Target, the putative pyridoxamine 5'-phosphate oxidase domain-containing protein from Roseateles: MARLPDAWIAHLQEGVTLRVGSCTPEGQPELHFAHGAWALPDGRLEVLVRSLQGAELLAAIRATGRVAVCAGRPSNYHVLHVKGIDAEVLPASAEQAPKLAHCFEAWLRQIEMFGADRRQVMAVLGELTPAQLSCVRFTPLAAWDQTPGPGAGQAIDLMP

Starting design, a 64-residue minibinder: MKELLEELAESGDEDADDLLYNLFDAAISEGIDPDDIKSVEELVELYKEYREIEKKEIVDHIFN

A model of the two together, with the target as the first chain:
Amino acid sequence: MARLPDAWIAHLQEGVTLRVGSCTPEGQPELHFAHGAWALPDGRLEVLVRSLQGAELLAAIRATGRVAVCAGRPSNYHVLHVKGIDAEVLPASAEQAPKLAHCFEAWLRQIEMFGADRRQVMAVLGELTPAQLSCVRFTPLAAWDQTPGPGAGQAIDLMP
Amino acid sequence: MKELLEELAESGDEDADDLLYNLFDAAISEGIDPDDIKSVEELVELYKEYREIEKKEIVDHIFN
């Protein structure tokens, strides 16, 4: 089972802006931002997406099993890009709430460098709870370090 | 930033999540300074432009 190196798993947990993409079988791209990401013990990854606002993305993922995730950290511009297969869409569970909260809190700390106050951000987003979210679970197939600079696009060796 | 977030929250825009996340994603990927975006109208324009770029990249990435 291929899995991300521990340093890149930690990257997902330390505050990142997450974008998730897929395509329909007809080749139509679908995109939406996500609110939390983490690795399972078996090396699969999960990301949480708003069920209603991301419905077109989620339908594309269900139809093709294909997904791409880009995770960038605002403070240092480090960017992970992951291509996934065997993707499935599940309801998010209450058991995922602590992981969601951890990721979201870390992201809030990242954007405060731009003057983004927590209360104002929460006023924009409203509450994020598992009941409003779907879980996209997938197997990482390939990954790249897309941090801007001379090494951009460097492949990441997945762990066996 | 304070005024932009107040305006966005009051707008009731159904895409408000994506607009906000896109701002910080564009800072990373395109070098946009979030402080240069002063209004929800500018934020919407940034979102439209960036998403077209992303759509092309996603198609290439998923199918290649």

The binder's first two helices lie against a largely hydrophobic helical patch that includes target Trp107, Phe114 and Val124. The second also meets strands bearing target Arg19, His32 and Phe33, and the third runs past target Pro29 toward His81. All structures and binding outcomes here are predicted, and none has been measured. Each candidate is compared with the baseline, the best design so far.

What happens when N22S in the second helix is paired with H61Y in the third?

Predicted stability is about the same, so neither is kept. Ser22 rests on target Phe33 as the asparagine does. Tyr61 leaves target His81 for Ala68, Val82 and Lys83, adding hydrogen bonds to the target backbone, but the exchange brings no evident benefit.

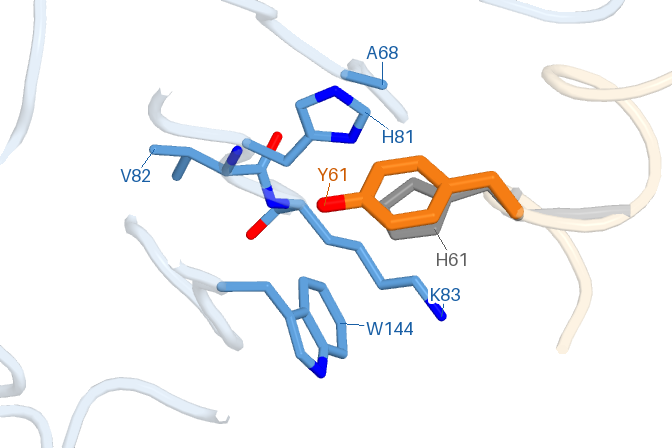
H61Y with target Ala68, His81, Val82, Lys83 and Trp144, showing the old side chain in gray, the new one in orange and the target in blue. The close-ups each come from a single predicted structure, whose polar contacts are dashed; some don't hold up in repeat predictions, and the text doesn't count them.

How does the complex respond to D13N, D17S and E54K?

These replacements are expected to help, and they enter the baseline. Loop position 13 has no lasting target contact either way. Ser17 hydrogen-bonds to target Arg50 in place of a salt bridge, while Lys54 trades a salt bridge with target Arg19 for a close approach of like charges. The contacts do not explain the gain.

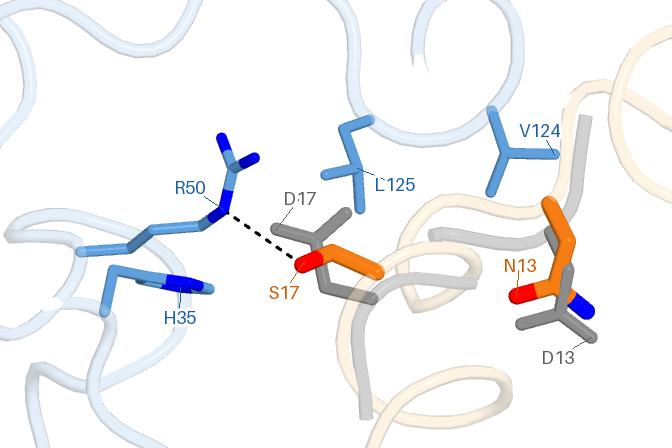
D17S and D13N, shown with target His35, Arg50, Val124 and Leu125.

What follows when V59K and I62D put charges near the end of the third helix?

The pair is predicted to stabilize the complex and is carried forward. Lys59 stays against target Pro29 but leaves Cys23. Asp62 gives up the isoleucine's contacts with target Cys23, Arg66 and Val67, and hydrogen-bonds to target His81 and, through its own backbone, to Lys83. These polar partners may suit an acid, though the two replacements are not tested apart.

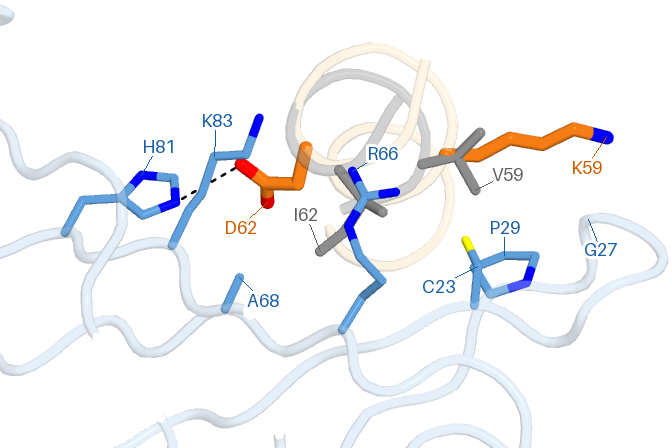
I62D and V59K among target Cys23, Pro29, Arg66, Ala68, His81 and Lys83.

How does a candidate with K2S in the first helix and D25I in the second fare?

It is expected to hurt binding badly and is dropped. Ser2 keeps a backbone hydrogen bond to target Gln120 and adds a side-chain one. Ile25 lies against target Thr17, Arg19 and Phe33 but cannot form the aspartate's salt bridge with Arg19. Depriving that arginine of a countercharge is a plausible cause.

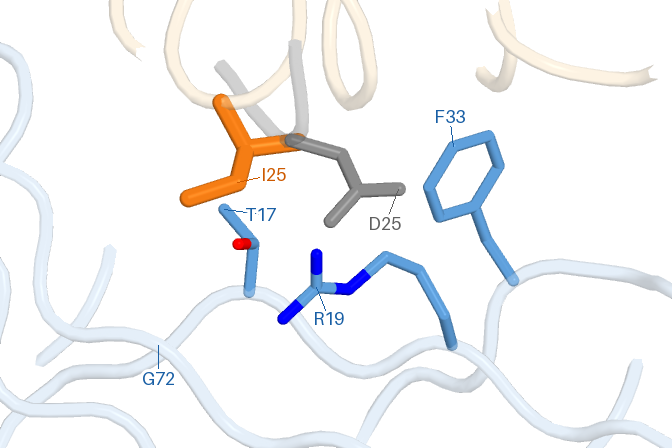
D25I beside target Thr17, Arg19, Phe33 and Gly72.

What do Y21Q, D25T and I58V do together?

They are predicted to destabilize the complex, so the baseline stands. In the second helix, Gln21 loses the tyrosine's hydrogen bond to target His35 and its contact with Leu125. Thr25 bonds to target Thr17 but forfeits the Arg19 salt bridge, and Val58 shifts from target Leu31 toward Gly21 and Ser22. Any of these could contribute.

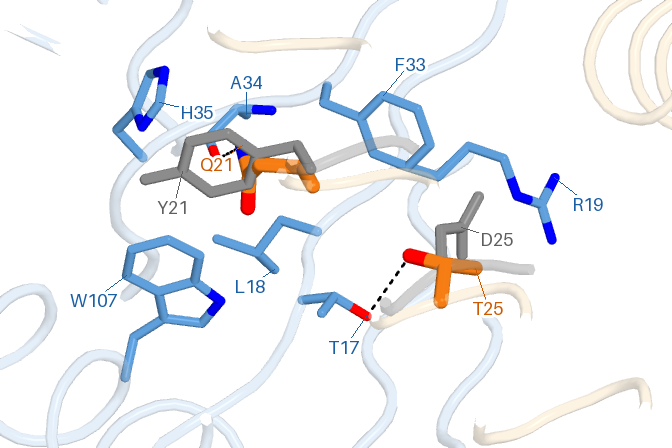
Y21Q and D25T with target Thr17, Arg19, Phe33, His35 and Trp107.

What is the effect of exchanging two aspartates through D18Y and D35L?

The exchange is expected to hurt and is not adopted. Tyr18, in the second helix, still hydrogen-bonds to target His32 and also reaches Gln53, while loop position 35 only grazes target Phe114 either way. The contacts offer little explanation, though the lost negative charge may matter.

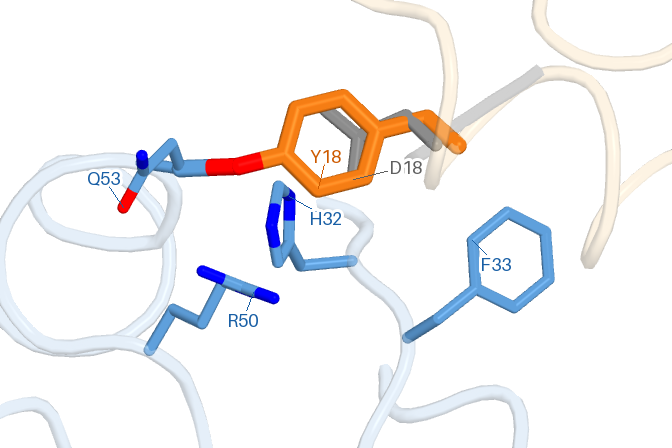
D18Y near target His32, Phe33, Arg50 and Gln53.

Where do I28F and K54D leave the design?

No clear change in binding is predicted, and the baseline is retained. Phe28 extends the isoleucine's footprint to target Tyr77 and Val79, and Asp54 forms a salt bridge with target Arg19. Losses elsewhere, including binder Leu20's contact with target Trp107, may offset these additions.

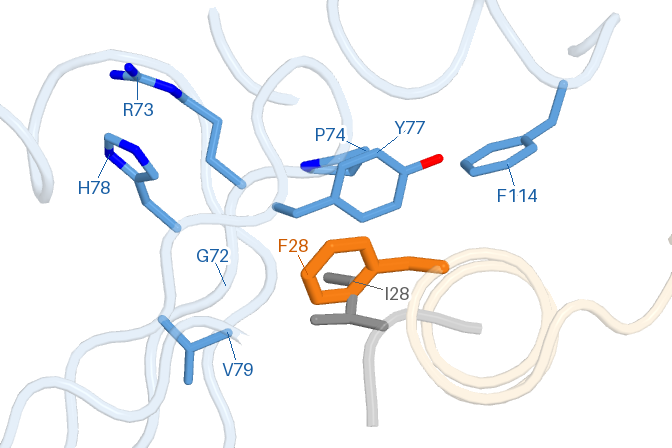
I28F with target Gly72, Arg73, Pro74, Tyr77 and Val79.

What comes of N22A and A27R, both in the second helix?

This candidate is predicted to stabilize the complex and becomes the baseline. Ala22 remains on target Phe33. Where Ala27 hardly reaches target Tyr77, the long arginine lies against Tyr77 and Phe114 and hydrogen-bonds to Tyr77 and the backbone of Pro74. That reach is a likely source of the gain, although N22A may share in it.

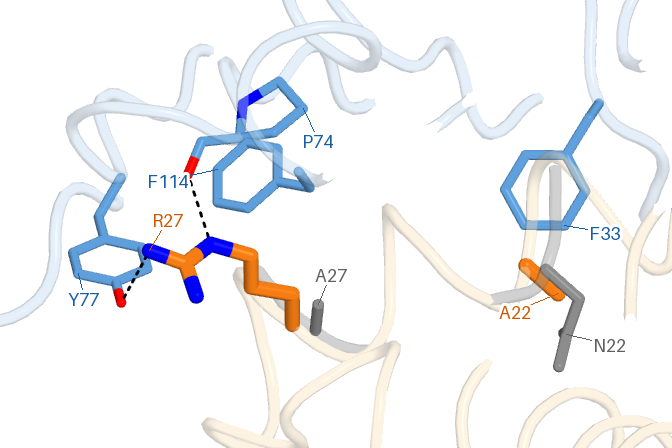
A27R and N22A with target Phe33, Pro74, Tyr77 and Phe114.

How do D18L, R27K and D62P affect the interface?

Strong destabilization is predicted, and all three are discarded. Leu18 cannot make the aspartate's hydrogen bonds to target His32 and the Phe33 backbone. Lys27 preserves the arginine's hydrogen bonds but no longer rests on target Tyr77. Pro62 loses the bonds to target His81 and Lys83, and proline may also distort the end of the helix.

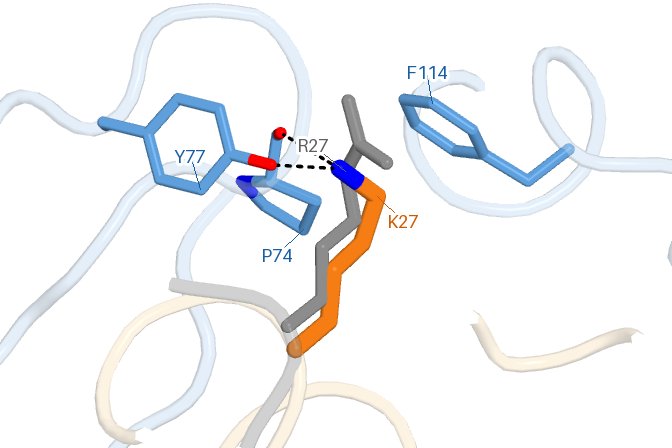
R27K beside target Pro74, Tyr77 and Phe114.

What if D18T is combined with F63L in the binder's tail?

The combination is expected to hurt, leaving the baseline in place. Thr18 touches target His32 and Phe33 without hydrogen-bonding to either. Leu63 holds on to target Ser22, Cys23 and Arg66 but misses Val67, which the phenylalanine reaches. Both sites seem to be less fully engaged.

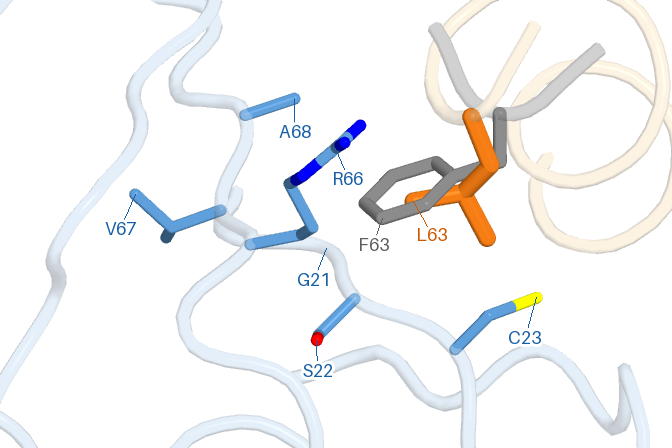
F63L with target Ser22, Cys23, Arg66 and Val67.

What is the result of L20Y in the second helix together with F63M?

The complex is predicted to be greatly destabilized, so neither is kept. Tyr20 meets the same target residues as the leucine (Trp107, Val121, Val124 and Leu125), and Met63 adds target Ala68 to the phenylalanine's contacts. These contacts alone do not explain the loss. A larger, more polar residue at 20 might displace the first helix, where binder Lys2 loses its backbone bond to target Gln120.

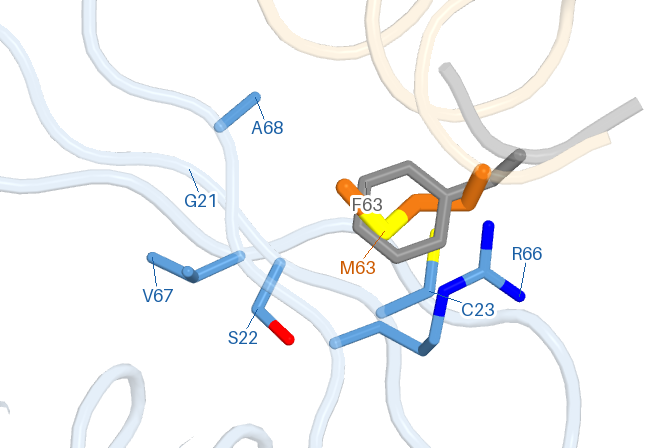
F63M with target Ser22, Cys23, Arg66, Val67 and Ala68.

How does the target receive two phenylalanines, from D18F and H61F?

They are expected to hurt severely and are set aside. Phe61 keeps the histidine's contacts with target His81 and Trp144 and adds a backbone bond to Lys83. Phe18 spreads onto target Leu31 but loses the aspartate's hydrogen bonds, and neighboring binder Ser17 lets go of target Arg50. The damage therefore seems more likely to lie around position 18.

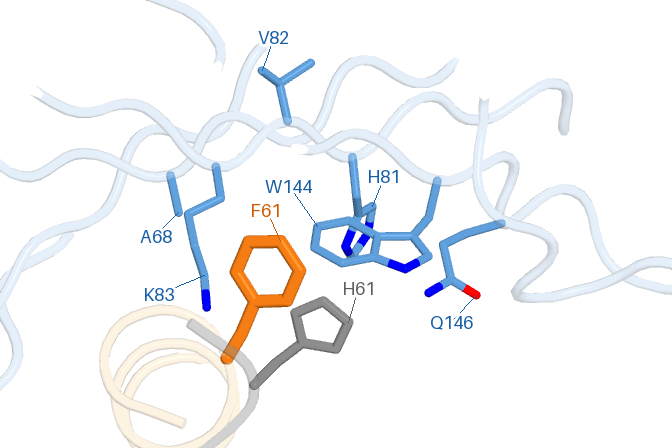
H61F near target His81, Lys83 and Trp144.

What do K55I, K59A and D62E, all in the third helix, bring?

Together they are predicted to destabilize the complex, and the baseline holds. Ile55 covers the same target stretch as the lysine, Pro29 to Leu31. Ala59 loses the lysine's contact with target Cys23 and its hydrogen bond to the Gly27 backbone. Glu62 keeps its bonds to target His81 and Lys83 but not the aspartate's close fit against them and Ala68, suggesting that length matters as well as charge.

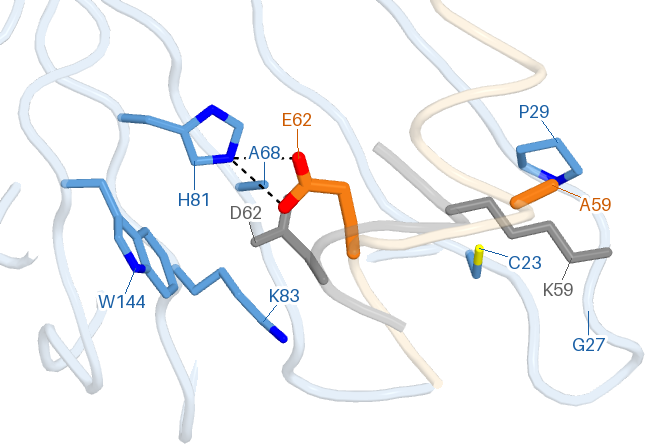
D62E and K59A with target Cys23, Gly27, Pro29, Ala68, His81 and Lys83.

Suppose D18N removes one acid while F63D introduces another: what then?

This is expected to hurt, and the candidate is dropped. Asn18 retains the hydrogen bond to the backbone of target Phe33 but not the one to His32. Asp63 finds no lasting contact, probably because a small charged group cannot stand in for a ring lying across target Cys23 and Val67.

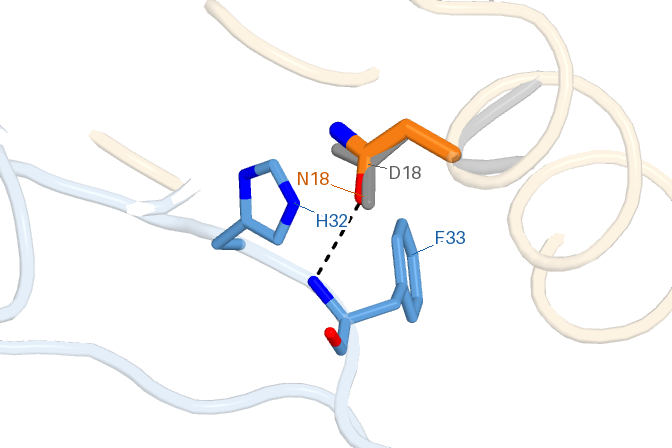
D18N beside target His32 and Phe33.

How do the small hydroxyl side chains of D18S and D25T compare with the aspartates?

The prediction is that they destabilize the complex, so both aspartates stay. Each new residue touches only target Phe33. Position 18 loses its hydrogen bonds, and position 25 loses both its bond to target Thr17 and its salt bridge with Arg19. A hydroxyl appears to be a poor substitute for a carboxylate here.

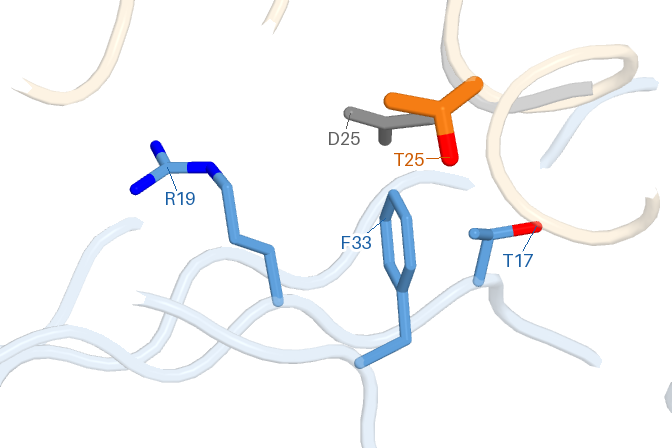
D25T with target Thr17, Arg19 and Phe33.

What happens with two amides, introduced by S17N and H61Q?

These replacements are expected to hurt and are not carried forward. Asn17 touches target Arg50 and Leu125 but lacks the serine's hydrogen bond to Arg50. Gln61 only brushes target His81 and Lys83, whereas the histidine lies against His81 and Trp144. A flat ring may fit that aromatic surface better.

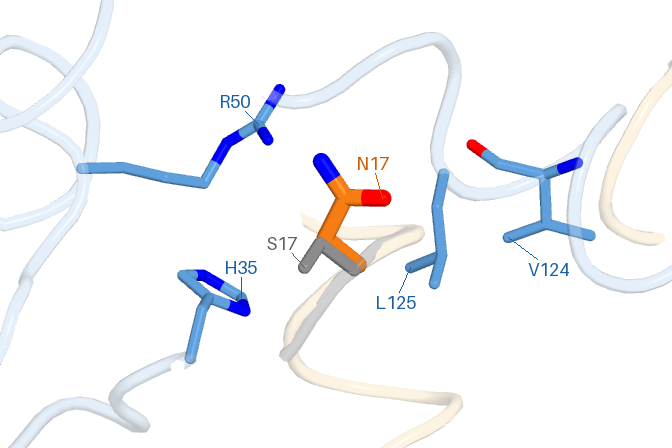
S17N among target His35, Arg50, Val124 and Leu125.

What does D18L do alongside K54E, which restores the starting glutamate?

The pair is predicted to destabilize the complex sharply and is rejected. Glu54 regains its salt bridge with target Arg19. Leu18, however, again lacks the hydrogen bonds to target His32 and Phe33, and binder Ser17 loses target Arg50. The restored charge pair apparently cannot make up for these losses.

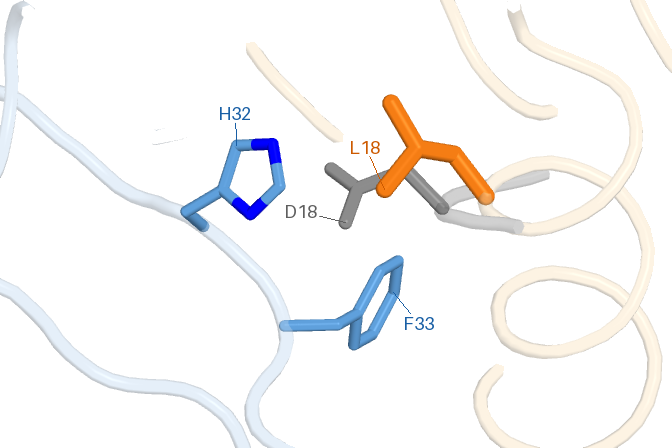
D18L against target His32 and Phe33.

The best design overall carries D13N, D17S, N22A, A27R, E54K, V59K and I62D. It is predicted to form a far more stable complex than the starting design, and its interface is modelled with confidence.

Its sequence: MKELLEELAESGNEDASDLLYALFDARISEGIDPDDIKSVEELVELYKEYREIKKKEIKDHDFN

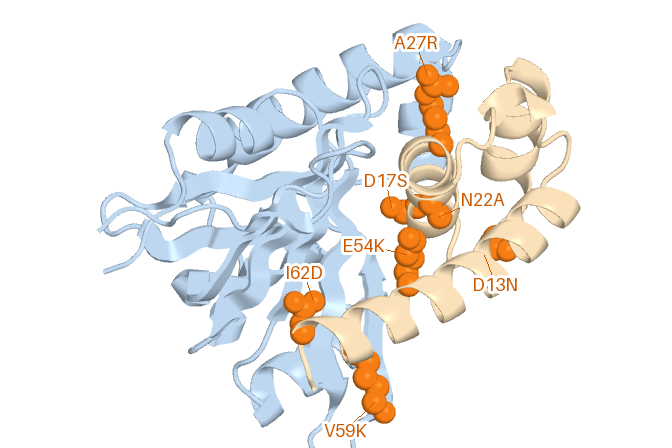
The whole final complex, with the target in pale blue, the binder in pale orange and the side chains that differ from the start as orange spheres.

Because every replacement is tested in company, preferences at single positions remain inferences. The predictions favor a second helix with two aspartates: Asp18 bonding to target His32 and the Phe33 backbone, and Asp25 pairing with target Arg19. Around them, they favor a small hydrogen-bonding Ser17 at target Arg50 and a long Arg27 reaching target Pro74 and Tyr77. Binder Leu20, Tyr21 and Phe24 cover the hydrophobic helical patch, with Tyr21 also bonding to target His35.

Toward the binder's end, the predictions favor Lys59 reaching the backbone of target Gly27, a ring at 61 against target Trp144, a short acid at 62 for target His81, and Phe63 across target Cys23 and Val67. A salt bridge from binder position 54 shows no clear advantage. They argue against replacing Asp18 or Asp25, enlarging Leu20 to tyrosine, putting proline or glutamate at 62, and giving up the ring at 63.